# Tuning a helical minibinder against a TetR family regulator

The starting design is a 63-residue minibinder that lays two helices against a largely helical surface of a TetR family transcriptional regulator from Halanaerobium.

Target: MAQDTKTRILTSAVELFAENNYHGVSMTEIAEGAEISKGTLYWHFDSKKELFREIAFSGMDHFNRLFTEIVNKEGTSKEKIKNLIECVLETLVDNLNILDVFRNNIELINNNFKDTLELKHQQNIGVVTNIIEQGIAEGFIKDADPNDIATIILTVLFTPQTKKLLDGAENVDQKIDFIYDFLMNGISREEH

Starting design: SNDEKLQALGQLFMELAIEAYEAARKKKEAGGDEKKKKEYQKEIDELIELLKKVLEEMIKFLQ

Modelled complex:
Amino acid sequence: MAQDTKTRILTSAVELFAENNYHGVSMTEIAEGAEISKGTLYWHFDSKKELFREIAFSGMDHFNRLFTEIVNKEGTSKEKIKNLIECVLETLVDNLNILDVFRNNIELINNNFKDTLELKHQQNIGVVTNIIEQGIAEGFIKDADPNDIATIILTVLFTPQTKKLLDGAENVDQKIDFIYDFLMNGISREEH
Amino acid sequence: SNDEKLQALGQLFMELAIEAYEAARKKKEAGGDEKKKKEYQKEIDELIELLKKVLEEMIKFLQ
């Protein structure tokens, strides 16, 4: 019940922020979109800022679940890295507008929010590190610090310039394959 | 700052990837023009070498 209501609130807020930017959305509009009272909305979230921050946390938790599922599947590190890139790029294509809203409103970050984001970011790096460790043990990935390689992969995939590659959403599978191949030229043990 | 340098290197990596993607597409579209295919392949190879340098800089930064 409360989990279903919180999910409806987050979904309504994501849609409205993506369409209207942060300042163009009211708590009243979010409550209407979620089909709840404004009082019910405030019971879950004290402010528009808190709700906006919670969307960011929910996005990072979503990637944590995706990466954890990939780590736990049977398969080679090559298959897991490809699946990771695929999941990230497909999620980014579906969410380009809300990501721009976060980038354009970075000033809403306070120290507690920043610390929580950094913790969640480090957790995601840690999960991806497990895939890189497997790749090193398999002899597929060059012998380097696996945490550094995981950090590089996530930094590259989440850069704003990824939007330029994914714009138009055409040939997404070909772009995924290309990004995979381009990254692997830099991190694989494959020589020459 | 440190975060800003890592972000800038990641941005440069993606810009190189976009250029290489476009060069690969143009190579495929050159048809039977072997001179253009060779020129695009040279461009791709140069971009791959720059990518390796960018990745080495990212690794150095994180150490």
């Amino acid at each position: 019940m409360a989990q279903d209501t919180k999910t409806r609130i987050l979904t309504s807020a994501v849609e409205l922020f993506a369409e209207n930017n942060y300042h163009g959305v009211s708590m009243t509009e979010i409550a209407e979109g979620a089909e709840i009272s404004k009082g019910t909305l405030y019971w879950h979230f004290d402010s528009k800022k808190e709700l906006f921050r919670e969307i960011a946390f929910s996005g990072m938790d979503h990637f944590n679940r995706l990466f954890t599922e990939i780590v736990n599947k049977e398969g080679t590190s090559k298959e897991k890295i490809k699946n990771l890139i695929e999941c990230v790029l497909e999620t980014l294509v579906d969410n380009l507008n809300i990501l721009d809203v976060f980038r354009n409103n970075i000033e809403l970050i306070n120290n507690n929010f920043k610390d929580t984001l950094e913790l969640k970011h480090q957790q995601n790096i840690g999960v991806v590190t497990n895939i890189i460790e497997q790749g090193i043990a398999e002899g597929f990935i060059k012998d380097a610090d696996p945490n550094d390689i995981a950090t590089i992969i996530l930094t590259v995939l989440f850069t704003p310039q990824t939007k330029k590659l994914l714009d138009g959403a055409e040939n997404v599978d070909q772009k995924i394959d290309f990004i995979y191949d381009f990254l692997m030229n830099g991190i694989s043990r494959e020589e020459h | 700052s440190n975060d800003e340098k890592l972000q800038a290197l990641g941005q440069l990596f993606m810009e190189l990837a976009i250029e290489a993607y476009e060069a690969a597409r143009k190579k495929k579209e050159a048809g039977g023009d072997e001179k253009k295919k060779k020129e695009y392949q040279k461009e791709i190879d140069e971009l791959i070498e720059l990518l390796k340098k960018v990745l080495e800089e990212m690794i150095k930064f994180l150490q």

On the binder's first helix, Phe13, Met14, Ile18 and Tyr21 cover a hydrophobic patch that includes target Val156, Leu165, Phe178 and Phe182. On the second, Met58 and Leu62 meet target Ile152. Below, residues numbered up to 63 are the binder's, and higher numbers are the target's.

All structures and shifts in binding described here are computed, not measured. Each design is compared with the reference, the best design so far.

## 1. E15Y

Glu15, on the first helix, rests against target Gln161. With tyrosine there, predicted binding is much weaker. No reliable bound arrangement emerges, so the cause is uncertain, but an acid may suit the nearby target Lys164 better than a bulky ring does.

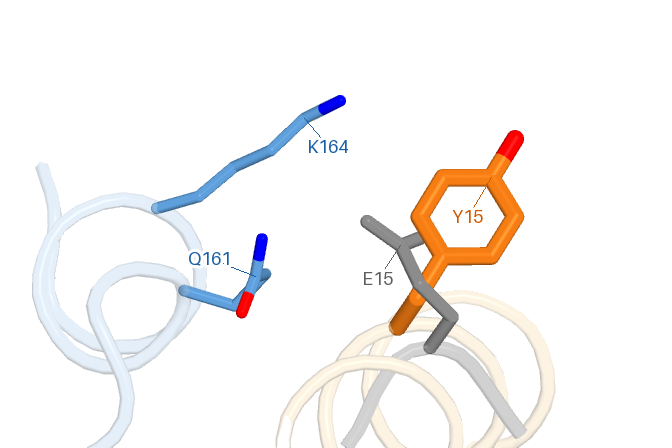
E15Y beside target Gln161 and Lys164, with the old side chain gray, the new one orange and target residues blue. Dashes in these pictures mark polar contacts in a single prediction; the text follows the consensus of the predictions, so the two can differ.

## 2. Y21M and K52A

Tyr21 lies against target Leu165, Lys175 and Phe178, while Lys52 only grazes Asn185. The design underperforms badly in silico and cannot be placed with confidence. Losing the broad aromatic face is a plausible cause, though the two changes are not separated.

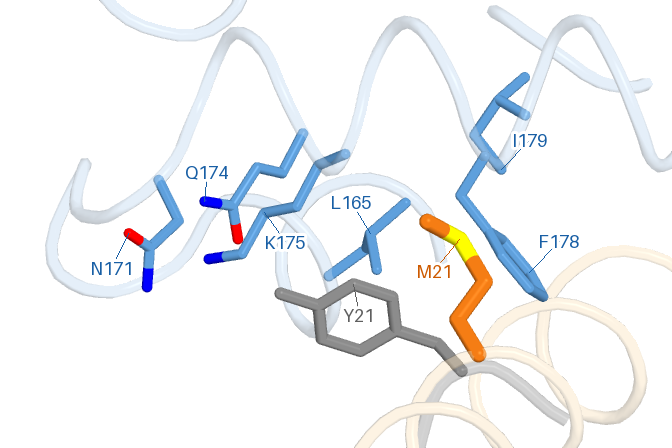
Y21M, laid onto the earlier design's pose, near target Leu165, Lys175 and Phe178.

## 3. G10S and A20I

Gly10 skims target Thr155, Val156 and Thr159, and Ala20 sits against Phe178 and Phe182. Predicted binding is far weaker, and the modelled pose is unreliable. Both changes add bulk facing the target, so either may hold the first helix away.

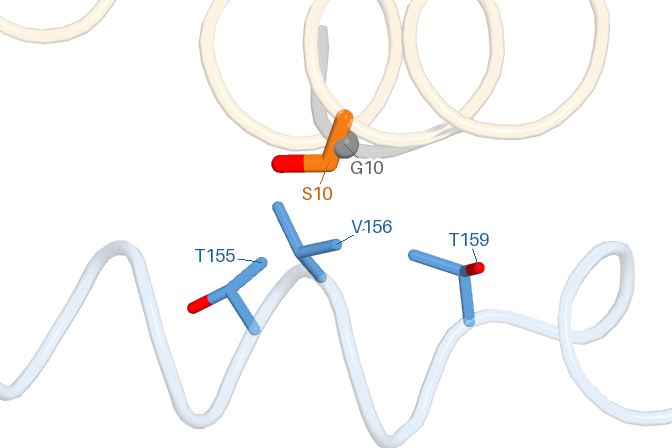
G10S with target Thr155, Val156 and Thr159.

## 4. I48K

Ile48, on the second helix, contacts target Phe182 and Asn185. The lysine design outperforms the start in silico and becomes the reference. Lys48 keeps both partners, while Met14 gains target Leu165 and Ile59 gains Ile149. Lysine's hydrocarbon stem probably preserves the packing while its charged tip suits a polar rim.

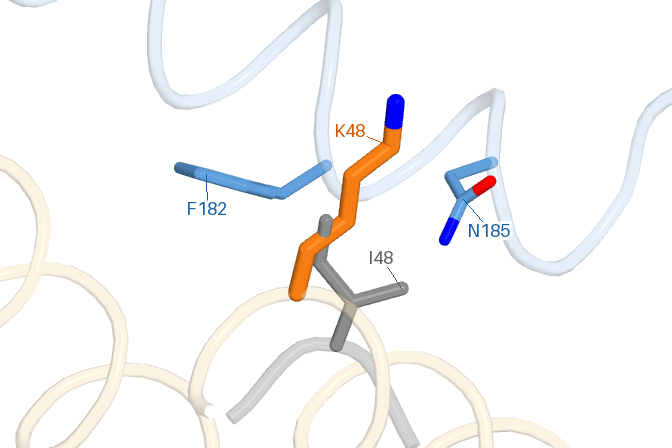
I48K with target Phe182 and Asn185.

## 5. K48E and Q63M

Lys48 meets target Phe182 and Asn185, and the terminal Gln63 brushes Asp148. Predicted binding weakens. Glu48 loses Asn185 and Ile59 loses Ile149, while Met63 remains peripheral. The charge reversal is the likelier cause, perhaps through repulsion from target Asp181.

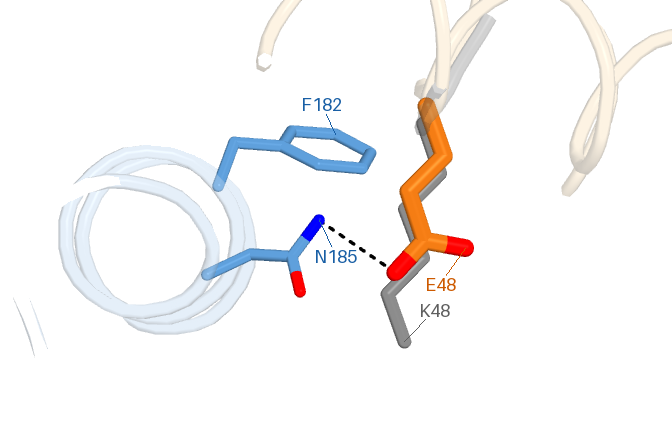
K48E beside target Phe182 and Asn185.

## 6. A17L and M58V

In the reference, Ala17 just reaches target Ile179, and Met58 spans Ile152, Thr155 and Val156. Predicted binding is about the same, so the reference stands. Leu17 engages Phe178, Ile179 and Phe182, but Val58 retains only Ile152. Salt bridges form from Lys48 to target Asp181 and from Glu56 to Lys142, while Met14 and Ile59 lose some packing. Gains and losses may cancel.

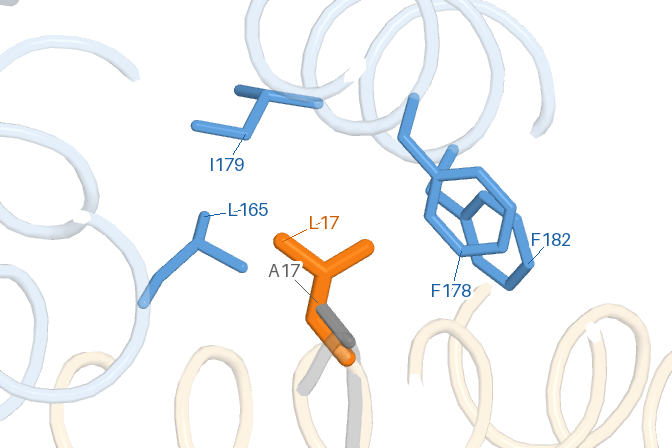
A17L among target Leu165, Phe178, Ile179 and Phe182.

## 7. Q11Y and I18Q

Gln11 touches target Gln161, and Ile18 lies across Lys164 and Leu165. In silico, this pair underperforms by a wide margin. Tyr11 hydrogen-bonds to Gln161 and Glu15 forms a salt bridge with Lys164, but Gln18 keeps only Leu165. Met14 also loses Leu165, and Lys48 loses Asn185. The new polar contacts apparently cannot repay the lost packing.

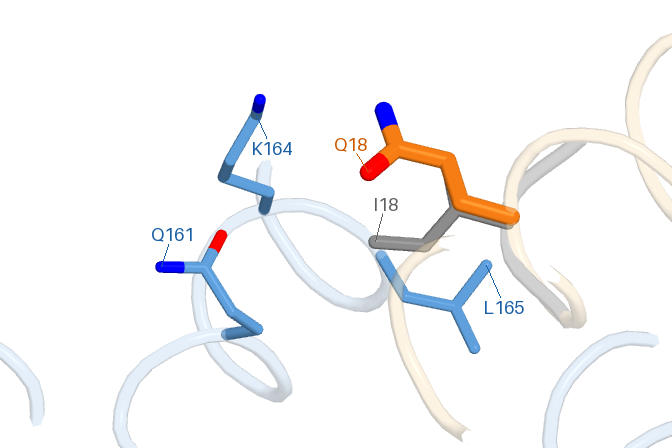
I18Q with target Gln161, Lys164 and Leu165.

## 8. Q11F and M58Y

Aromatic rings replace Gln11, next to target Gln161, and Met58, which covers Ile152, Thr155 and Val156. The result is weaker predicted binding. Phe11 keeps Gln161, but Tyr58 scarcely reaches Ile152. Contacts shift elsewhere, with Met14 losing Val156 and Glu15 pairing with Lys164. A rigid ring may fit less well than flexible methionine.

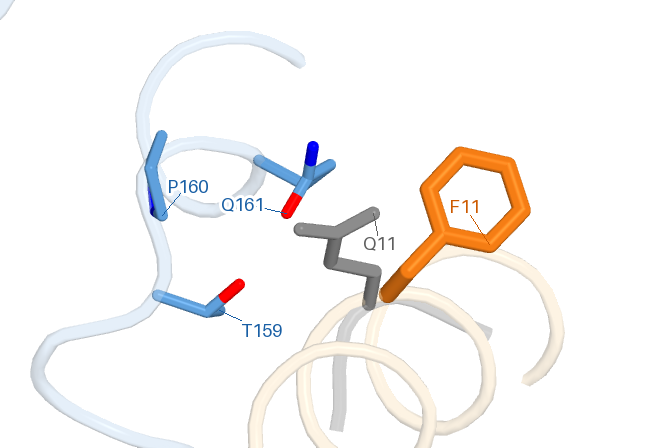
Q11F beside target Thr159, Pro160 and Gln161.

## 9. M14N

Met14 nestles among target Val156, Thr159, Gln161, Thr162, Leu165 and Ile179. Asparagine makes predicted binding much weaker and leaves no dependable model of the complex. A short, polar amide probably fills this pocket poorly and is costly to bury.

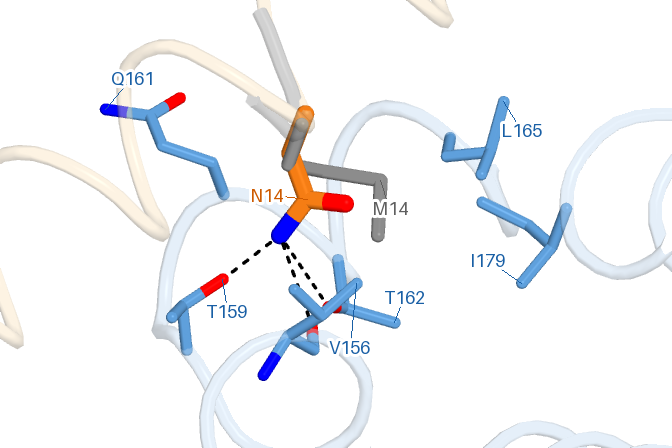
M14N with target Val156, Thr159, Gln161, Thr162, Leu165 and Ile179.

## 10. M14I

Isoleucine now replaces Met14 in the same pocket. The design underperforms the reference in silico. Ile14 holds target Val156, Thr159 and Gln161 but misses Thr162, Leu165 and Ile179, and Glu15 loses Gln161. Alongside the larger penalty for asparagine, this suggests that both hydrophobicity and reach matter.

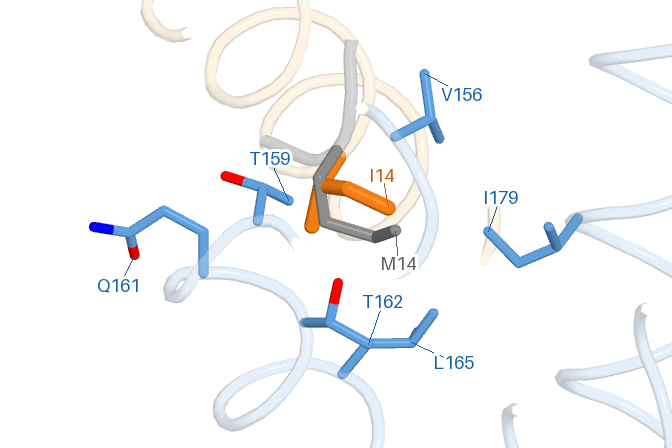
M14I with target Val156, Thr159, Gln161, Thr162, Leu165 and Ile179.

## 11. Q11A and F61V

Gln11 leans on target Gln161, whereas Phe61, on the second helix, has no lasting target contact. Predicted binding is stronger, and both changes join I48K in the reference. Ala11 still meets Gln161, Val61 stays off the interface, and Glu15 pairs with Lys164. That salt bridge also appears in designs 7 and 8, so it cannot alone explain the gain, and neither change can be credited separately.

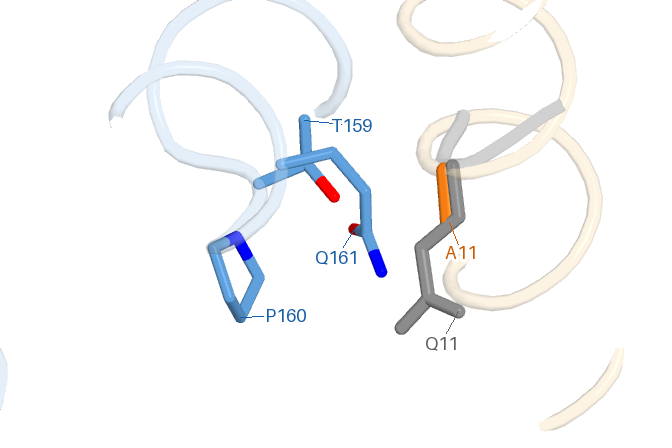
Q11A near target Thr159, Pro160 and Gln161.

## 12. A11D and K52A

Ala11 contacts target Gln161, and in this reference Lys52 forms a salt bridge with Glu190. Replacing both weakens predicted binding. Asp11 adds a hydrogen bond to Thr159, but Ala52 gives up the bridge. Either that loss or the cost of partly burying an acid could be responsible.

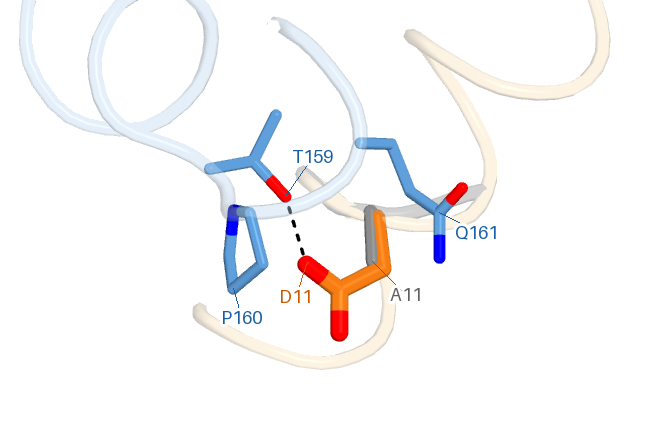
A11D with target Thr159, Pro160 and Gln161.

## 13. G10Y and K48N

Gly10 lightly touches target Thr155, Val156 and Thr159, while Lys48 rests on Phe182 and Asn185. The design underperforms heavily in silico. Tyr10 engages Ile152, Thr155 and Val156, but Met14 loses Thr159, Leu165 and Ile179, and Asn48 hardly reaches its partners. The ring may lever Met14 from its pocket, although shortening residue 48 could also contribute.

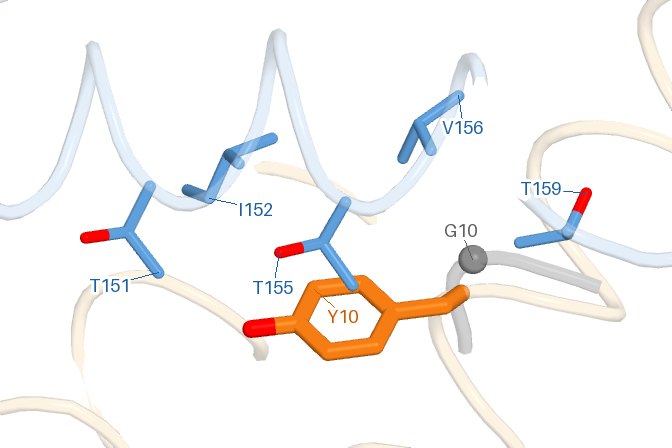
G10Y among target Ile152, Thr155, Val156 and Thr159.

## 14. L51G and I59A

On the second helix, Leu51 contacts target Phe182, and Ile59 contacts Ile149 and Ile152. The design outperforms the reference in silico, and both changes carry forward. The smaller residues make only glancing contact, yet Leu16 and Ala17 now meet Phe182 and Lys52 meets Asn185, while Met14 loses Leu165. Trimming the second helix may let the first settle against Phe182.

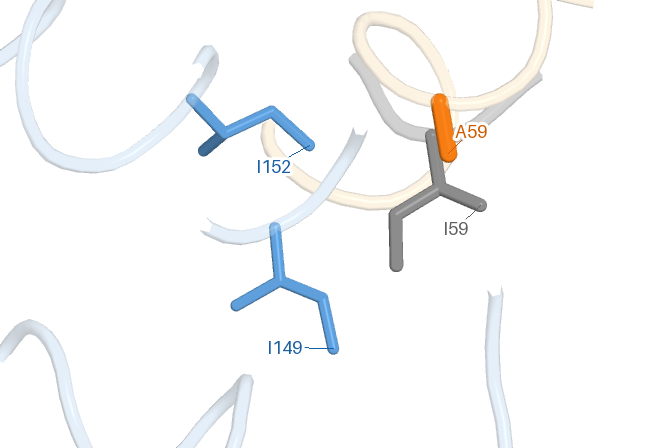
I59A beside target Ile149 and Ile152.

## 15. A17L and K48R

Ala17 and Lys48 both touch target Phe182, and Lys48 also reaches Asn185. Predicted binding is essentially unchanged, and neither change is kept. Leu17 adds Phe178 and Ile179, and Arg48 hydrogen-bonds to Asn185. These richer contacts leave the lack of improvement unexplained.

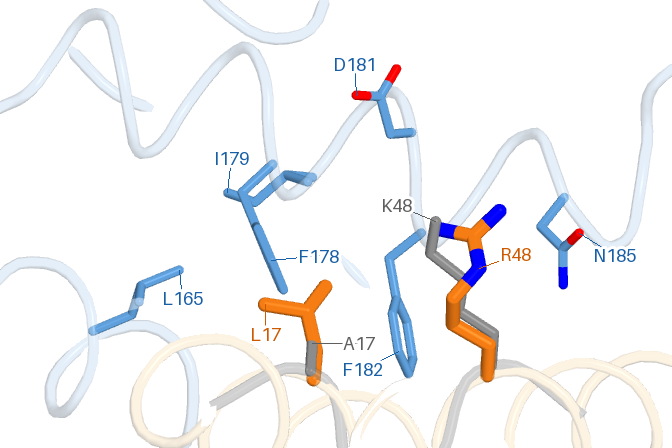
K48R and A17L with target Phe178, Ile179, Asp181, Phe182 and Asn185.

## What the predictions favor

Design 14 is the best overall, carrying Q11A, I48K, L51G, I59A and F61V. Its predicted binding is far stronger than the start's, and its interface is modelled with confidence.

Final design: SNDEKLQALGALFMELAIEAYEAARKKKEAGGDEKKKKEYQKEIDELKELGKKVLEEMAKVLQ

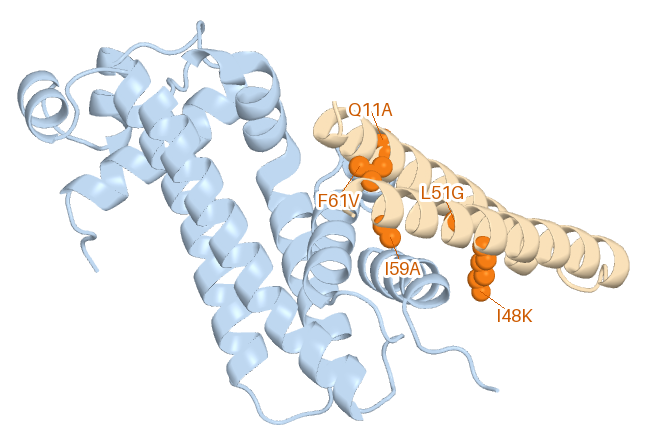
The final complex, with the target pale blue, the binder pale orange and side chains that differ from the start as orange spheres.

The predictions favor a hydrophobic first-helix face built on Phe13, Met14, Ile18 and Tyr21, supported by Leu55, Met58 and Leu62 on the second helix. Single changes give the firmest evidence: long, flexible methionine at 14, glutamate over tyrosine at 15 near target Lys164, and lysine over isoleucine at 48.

Paired changes suggest, less firmly, small residues at 10, 11, 20, 51 and 59, with leucine at 17 and arginine at 48 tolerated. They argue against crowding positions 10 and 20, making 18 polar, removing the ring at 21, adding one at 58, or placing an acid or a short amide at 48. Extra contacts alone do not ensure stronger predicted binding to this target.